The binder covers a patch of an aminoglycoside phosphotransferase domain-containing protein where a short strand lies beside one face of a helix.

Target sequence: MASYVLLLKEFENDETVVYKFGPNENIMGKIELNKLTRKFSELEGIPDLSIPSKFYFDRAAQRLAVCLIREGGNFPERTAFES

Starting minibinder, 83 residues: QLQIFANFDGEGEDEYEHEGPGAYVFVAENFLFIDVDEDDPEALRIAIRILEDLIEKNKGNPKKVRAFKNALRIIKRALKRLQ

The predicted pose of the binder on its target:
């Protein structure tokens, strides 16, 4: 089955980036990546009990790992995981 | 290219990184990222060897071992398709 996880950048400085992540703009949690330690954290779960938060978090983290590792550490304002 | 990502609860461990022709393997405190040329049997074999070593080194962390074993299964399947 195809999956889609939207990521919208909320904050970035030299050490950290934070994205909202979820199935659409209205249903989103928050993921943090520490760019120096390369550690992902879930700041907020997706606010809908019917939605599998871990599924979306893992895909968001995968997209950001690609940004960090394969795209030169460039973090766009809007991006998505699509499979 | 074959990309594999797994997120796991991390405790302070050193990062692991391999960057070579056709095979990239990165392990951070709380995630695994692999990017390998699925049409290159040598790259796949390198990734397999690395994952087997990581499994041995991380025997005390079942979530990491599970992630590494799942990745290993996927990569072995890709290698089998080439043979």

On the target, T37 leads into the strand of R38, K39 and F40, and the helical face runs from K54 to R70. Every structure and outcome here is computed, and none has been measured. Each mutant is one substitution in the parent, the best binder so far.

## Mutant 1: F5L

We begin with F to L at position 5, in a design the model cannot reliably place on the target. All told, the mutant is predicted to bind about the same. Its placement is equally uncertain, so we learn little about leucine and keep the parent.

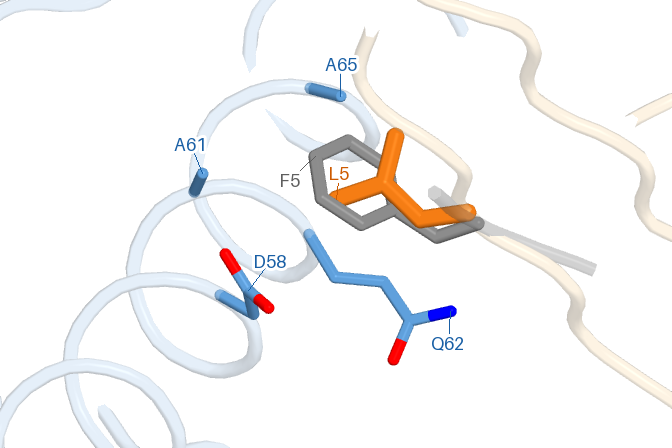
F5L with target D58, A61, Q62 and A65, showing the old side chain gray, the new one orange and target residues blue. Only one of the repeated predictions is pictured each time, with dashes for its possible hydrogen bonds; some don't hold up in repeat predictions, and the text doesn't count them.

## Mutant 2: A28G

Next is A to G at position 28, a loop residue with no assignable contacts. If tested, it should come out ahead of the parent, and it is carried forward. Glycine makes no lasting target contact, so its flexibility may help the loop turn.

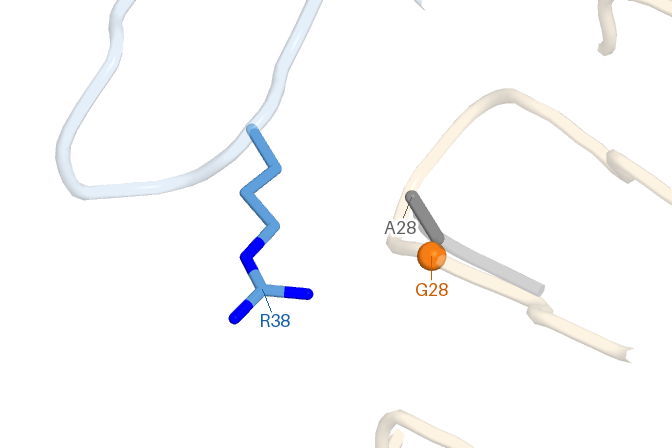
A28G with target R38.

## Mutant 3: E19K

E to K at position 19 replaces a second-strand glutamate with no consistent target partner. This sequence is predicted to bind more tightly and becomes the parent. Lysine has no partner either, so the benefit seems indirect. Target R38 gains a salt bridge to binder E15 and a backbone hydrogen bond to binder E29, while binder D35 leaves target R70.

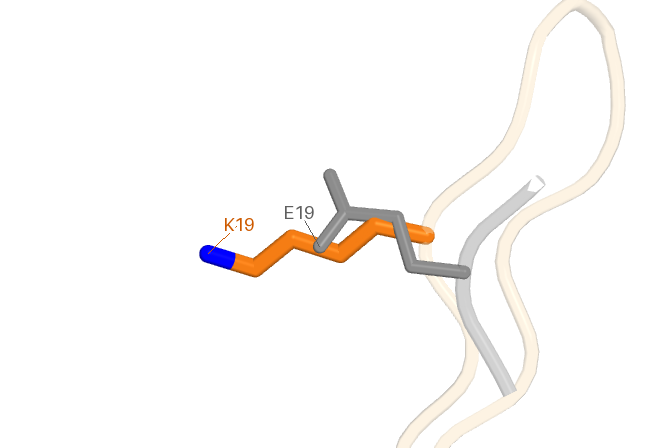
E19K, with no target residue close enough to draw.

## Mutant 4: E29K

E to K at position 29 alters a loop residue that pairs backbones with target R38 and rests against K39. We'd expect binding to be far weaker than the parent's. Lysine loses the backbone bond and only grazes target T37 and R38, probably repelled by this basic strand.

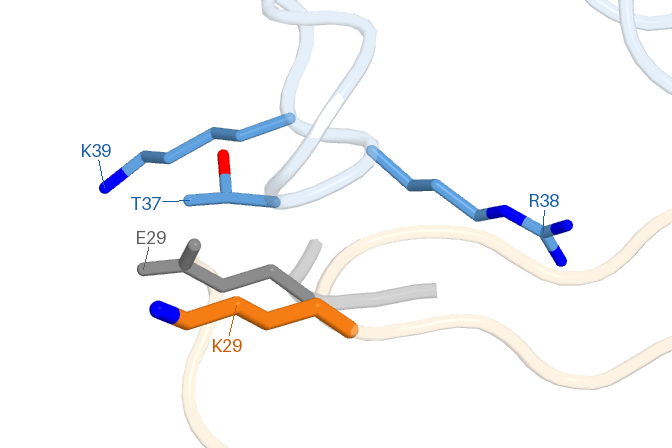
E29K with target T37, R38 and K39.

## Mutant 5: Y24T

Y to T at position 24 replaces a third-strand ring lying against target I69 and R70. The computed verdict is greatly improved binding, giving a new parent. Threonine only brushes those residues, and binder K19 now hydrogen-bonds to the target's I69 backbone. Less bulk may let the sheet settle against the helix.

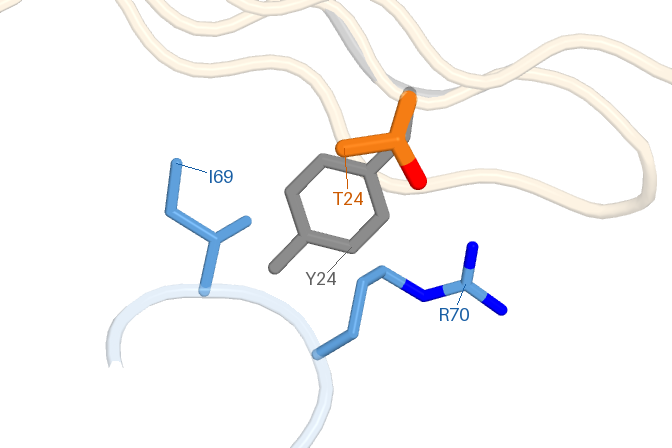
Y24T with target I69 and R70.

## Mutant 6: F26Q

F to Q at position 26 changes a third-strand ring touching target R38 and I69. All told, predicted binding is much weaker. Glutamine keeps both contacts and hydrogen-bonds to R38, but binder E15 loses its salt bridge there. A polar amide is probably a poor neighbour for isoleucine.

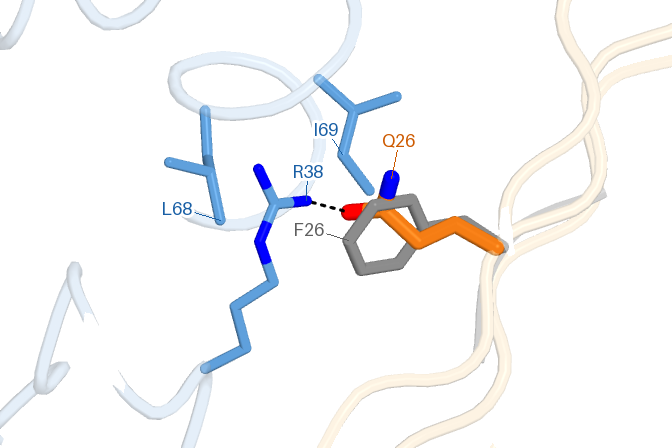
F26Q with target R38, L68 and I69.

## Mutant 7: F26W

F to W at position 26 enlarges the same ring beside target R38 and I69. If tested, it should fall far behind the parent. The binder no longer has a dependable placement, suggesting that the indole is too large here.

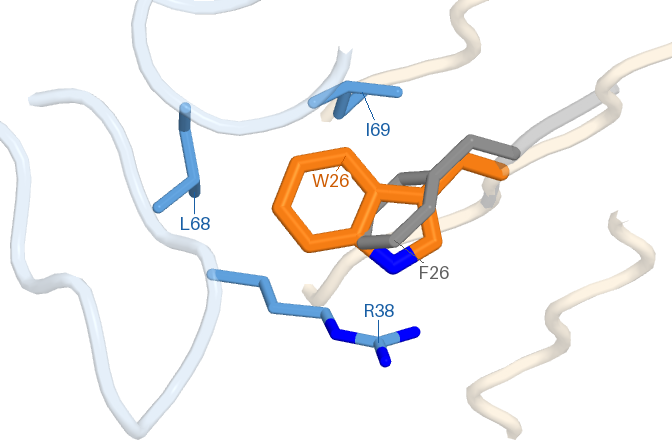
F26W with target R38, L68 and I69.

## Mutant 8: F5V

F to V at position 5 shrinks a first-strand residue that now sits against target F40, D58, A61, Q62 and A65. This sequence is modelled as binding far more loosely. Its docking becomes uncertain, perhaps because valine cannot span the surface between strand and helix.

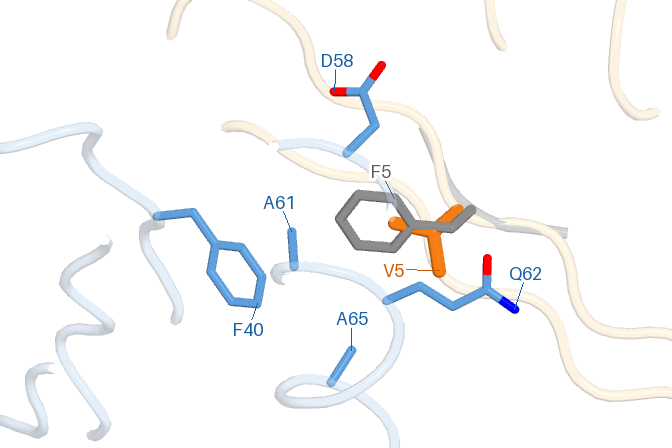
F5V with target F40, D58, A61, Q62 and A65.

## Mutant 9: K19N

K to N at position 19 replaces the lysine that leans on target I69 and bonds to its backbone. We'd expect binding on par with the parent's, so lysine stays. Asparagine holds no regular contact, suggesting that the bond is dispensable and the earlier gain came from removing glutamate.

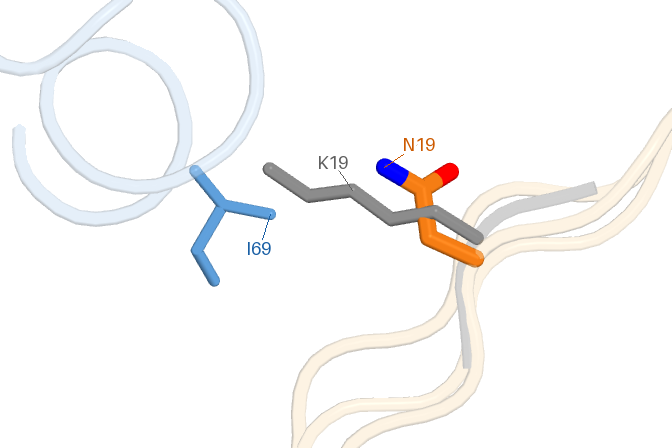
K19N with target I69.

## Mutant 10: F33W

F to W at position 33 enlarges a fourth-strand ring covering target A65, V66, I69 and R70. The predicted verdict is sharply reduced binding. Tryptophan touches the same residues, so the contacts do not explain the loss.

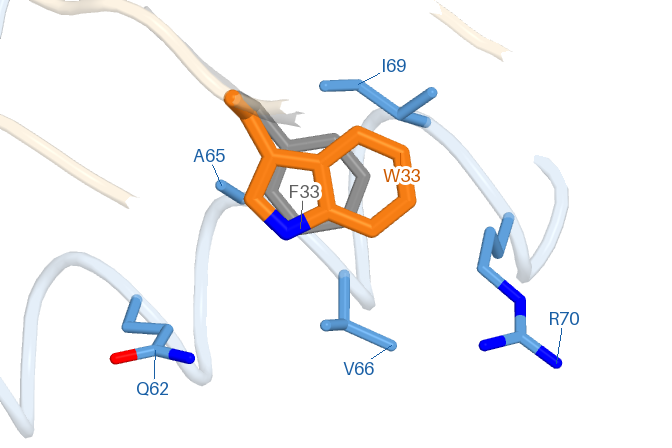
F33W with target Q62, A65, V66, I69 and R70.

## Mutant 11: E29A

E to A at position 29 trims a glutamate that pairs backbones with target R38 and now forms a salt bridge with K39. All told, predicted binding is about the same, and the parent stands. Alanine keeps the backbone bond and K39 packing, while binder E11 takes over the salt bridge, possibly compensating.

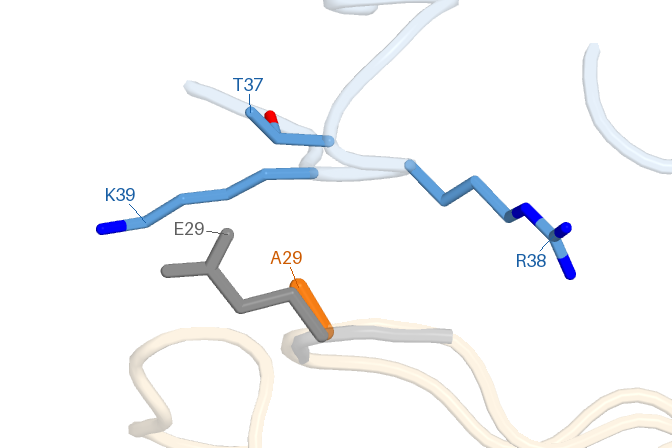
E29A with target T37, R38 and K39.

## Mutant 12: F31V

F to V at position 31 replaces a fourth-strand ring resting on target R38 and F40. In a test, it should trail the parent badly. The model cannot settle on a binding mode, and valine probably leaves a gap against the target strand.

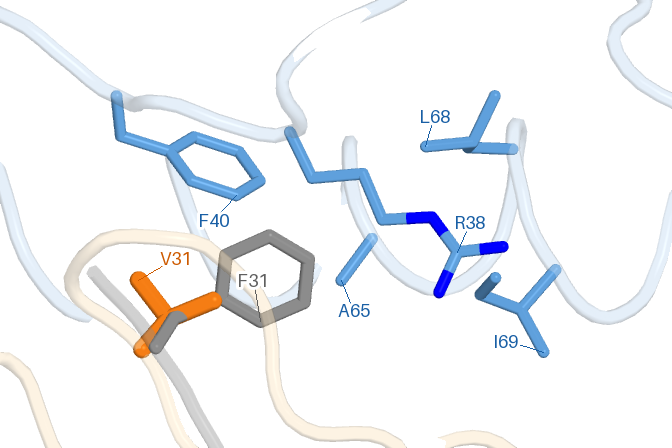
F31V with target R38, F40, A65, L68 and I69.

## Mutant 13: F26V

F to V at position 26 shortens the side chain touching target R38 and I69. This sequence is predicted to bind more tightly and becomes the parent. Valine keeps only the I69 contact, and binder E17 replaces E15 as R38's salt-bridge partner. Unlike glutamine or tryptophan, it is both small and nonpolar, which may suit I69 while leaving R38 room.

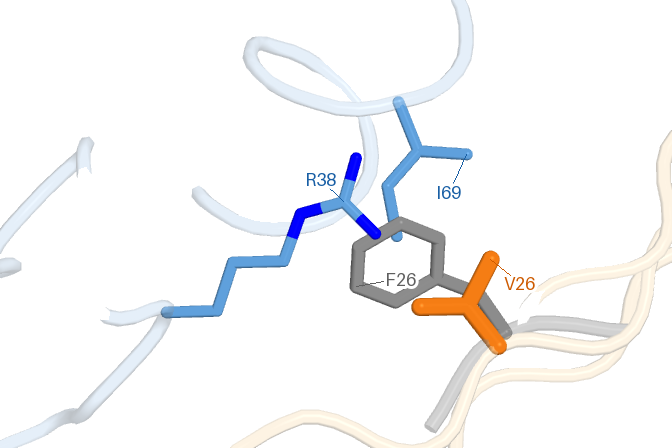
F26V with target R38 and I69.

## Mutant 14: F5Q

F to Q at position 5 puts an amide where the ring meets target F40, A61, Q62 and A65. We'd expect much weaker binding than the parent's. No reliable arrangement emerges, plausibly because burying a polar group on this largely nonpolar patch is costly.

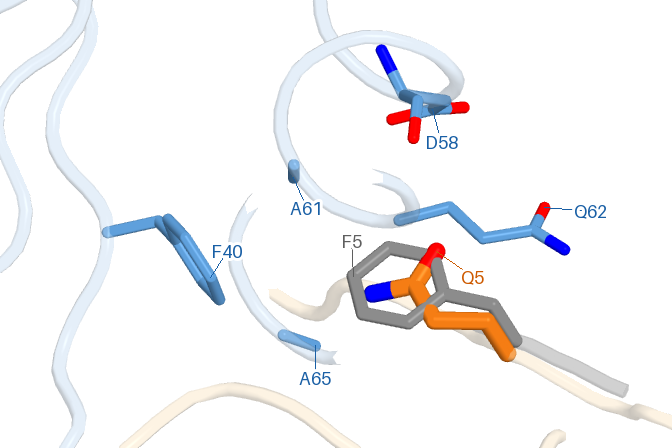
F5Q with target F40, D58, A61, Q62 and A65.

## Mutant 15: E29D

E to D at position 29 shortens the acid engaging target K39 and the R38 backbone. The computed verdict is essentially unchanged binding, so glutamate stays. Aspartate retains the backbone bond and packing without the K39 salt bridge, which therefore seems to add little.

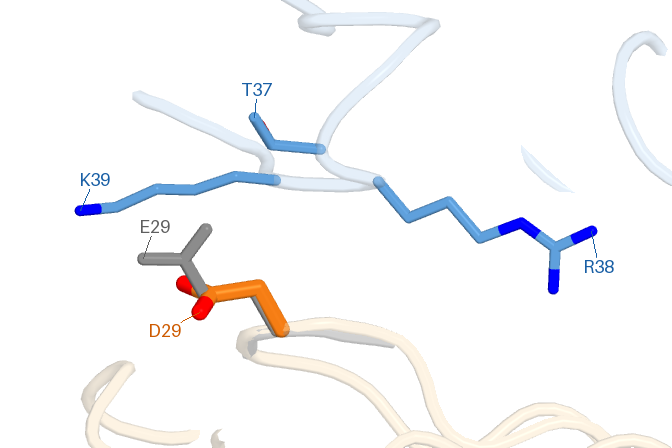
E29D with target T37, R38 and K39.

## Mutant 16: E29P

E to P at position 29 constrains the same loop residue, bonded to target R38 and K39. All told, the mutant is predicted to bind much like the parent, which we keep. Proline loses both bonds but nestles against target T37, R38 and K39. That packing, with a restored salt bridge from binder E15 to target R38, may compensate.

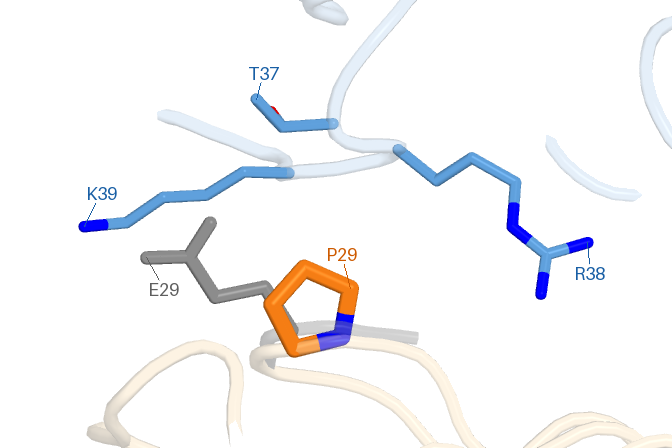
E29P with target T37, R38 and K39.

## Mutant 17: F5T

F to T at position 5 again replaces the ring over target F40, A61, Q62 and A65. This sequence is expected to bind far more loosely. Threonine reaches only Q62, hydrogen-bonding to it, while binder Q3 and K19 lose their bonds to target Q62 and I69, respectively. As with valine and glutamine, lost nonpolar coverage is the likely cause.

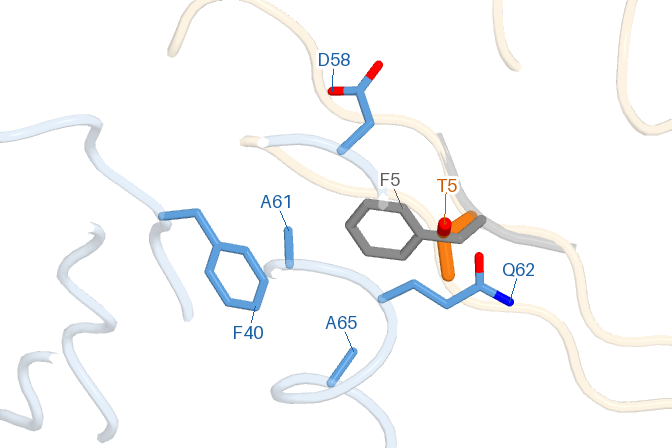
F5T with target F40, D58, A61, Q62 and A65.

## Mutant 18: N30W

N to W at position 30 replaces a loop residue that touches target K39 and hydrogen-bonds to the F40 backbone. We'd expect binding far weaker than the parent's. Tryptophan lies against target R38 and K39 without that bond. Binder K19 and E29 also lose their bonds to the target backbone, and E29 its K39 packing, although binder N7 gains a hydrogen bond to target D58. The bulk probably shifts the loop.

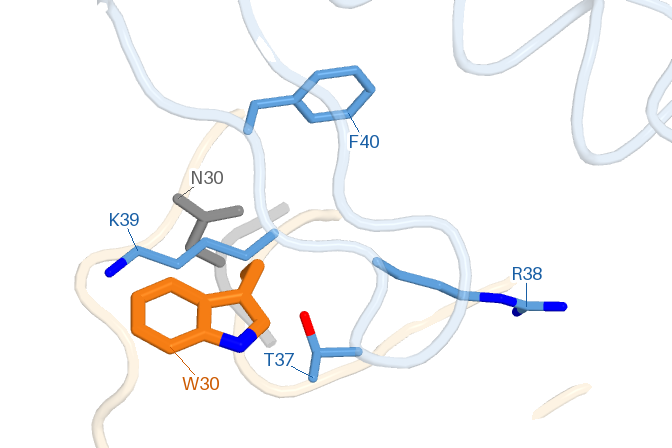
N30W with target T37, R38, K39 and F40.

## What the target wants

The best design is mutant 13, which carries A28G, E19K, Y24T and F26V. It has a confidently modelled interface and is predicted to bind far better than the start.

Final sequence: QLQIFANFDGEGEDEYEHKGPGATVVVGENFLFIDVDEDDPEALRIAIRILEDLIEKNKGNPKKVRAFKNALRIIKRALKRLQ

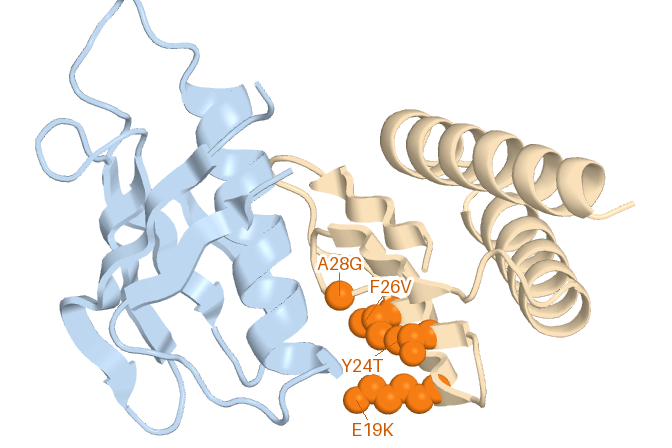
The final complex, with the target pale blue, the binder pale orange and side chains that differ from the start as orange spheres.

The predictions favor a core of binder phenylalanines: F5 over target F40, A61, Q62 and A65; F31 against target R38, F40 and I69; and F33 along the helix from A65 to R70. They disfavor valine, glutamine or threonine at position 5, valine at 31 and tryptophan at 33. Beside target I69 they prefer smaller side chains, threonine at 24 and nonpolar valine at 26.

Around that core, they favor glycine at 28, lysine or asparagine over glutamate at 19, and an asparagine at 30 that bonds to the target backbone. Binder E17 and D35 pair with target R38 and R70, though no mutant isolates their value. Position 29 accepts glutamate, aspartate, alanine or proline. The predictions argue against lysine there, against glutamine at 26, and against tryptophan at 26 or 30.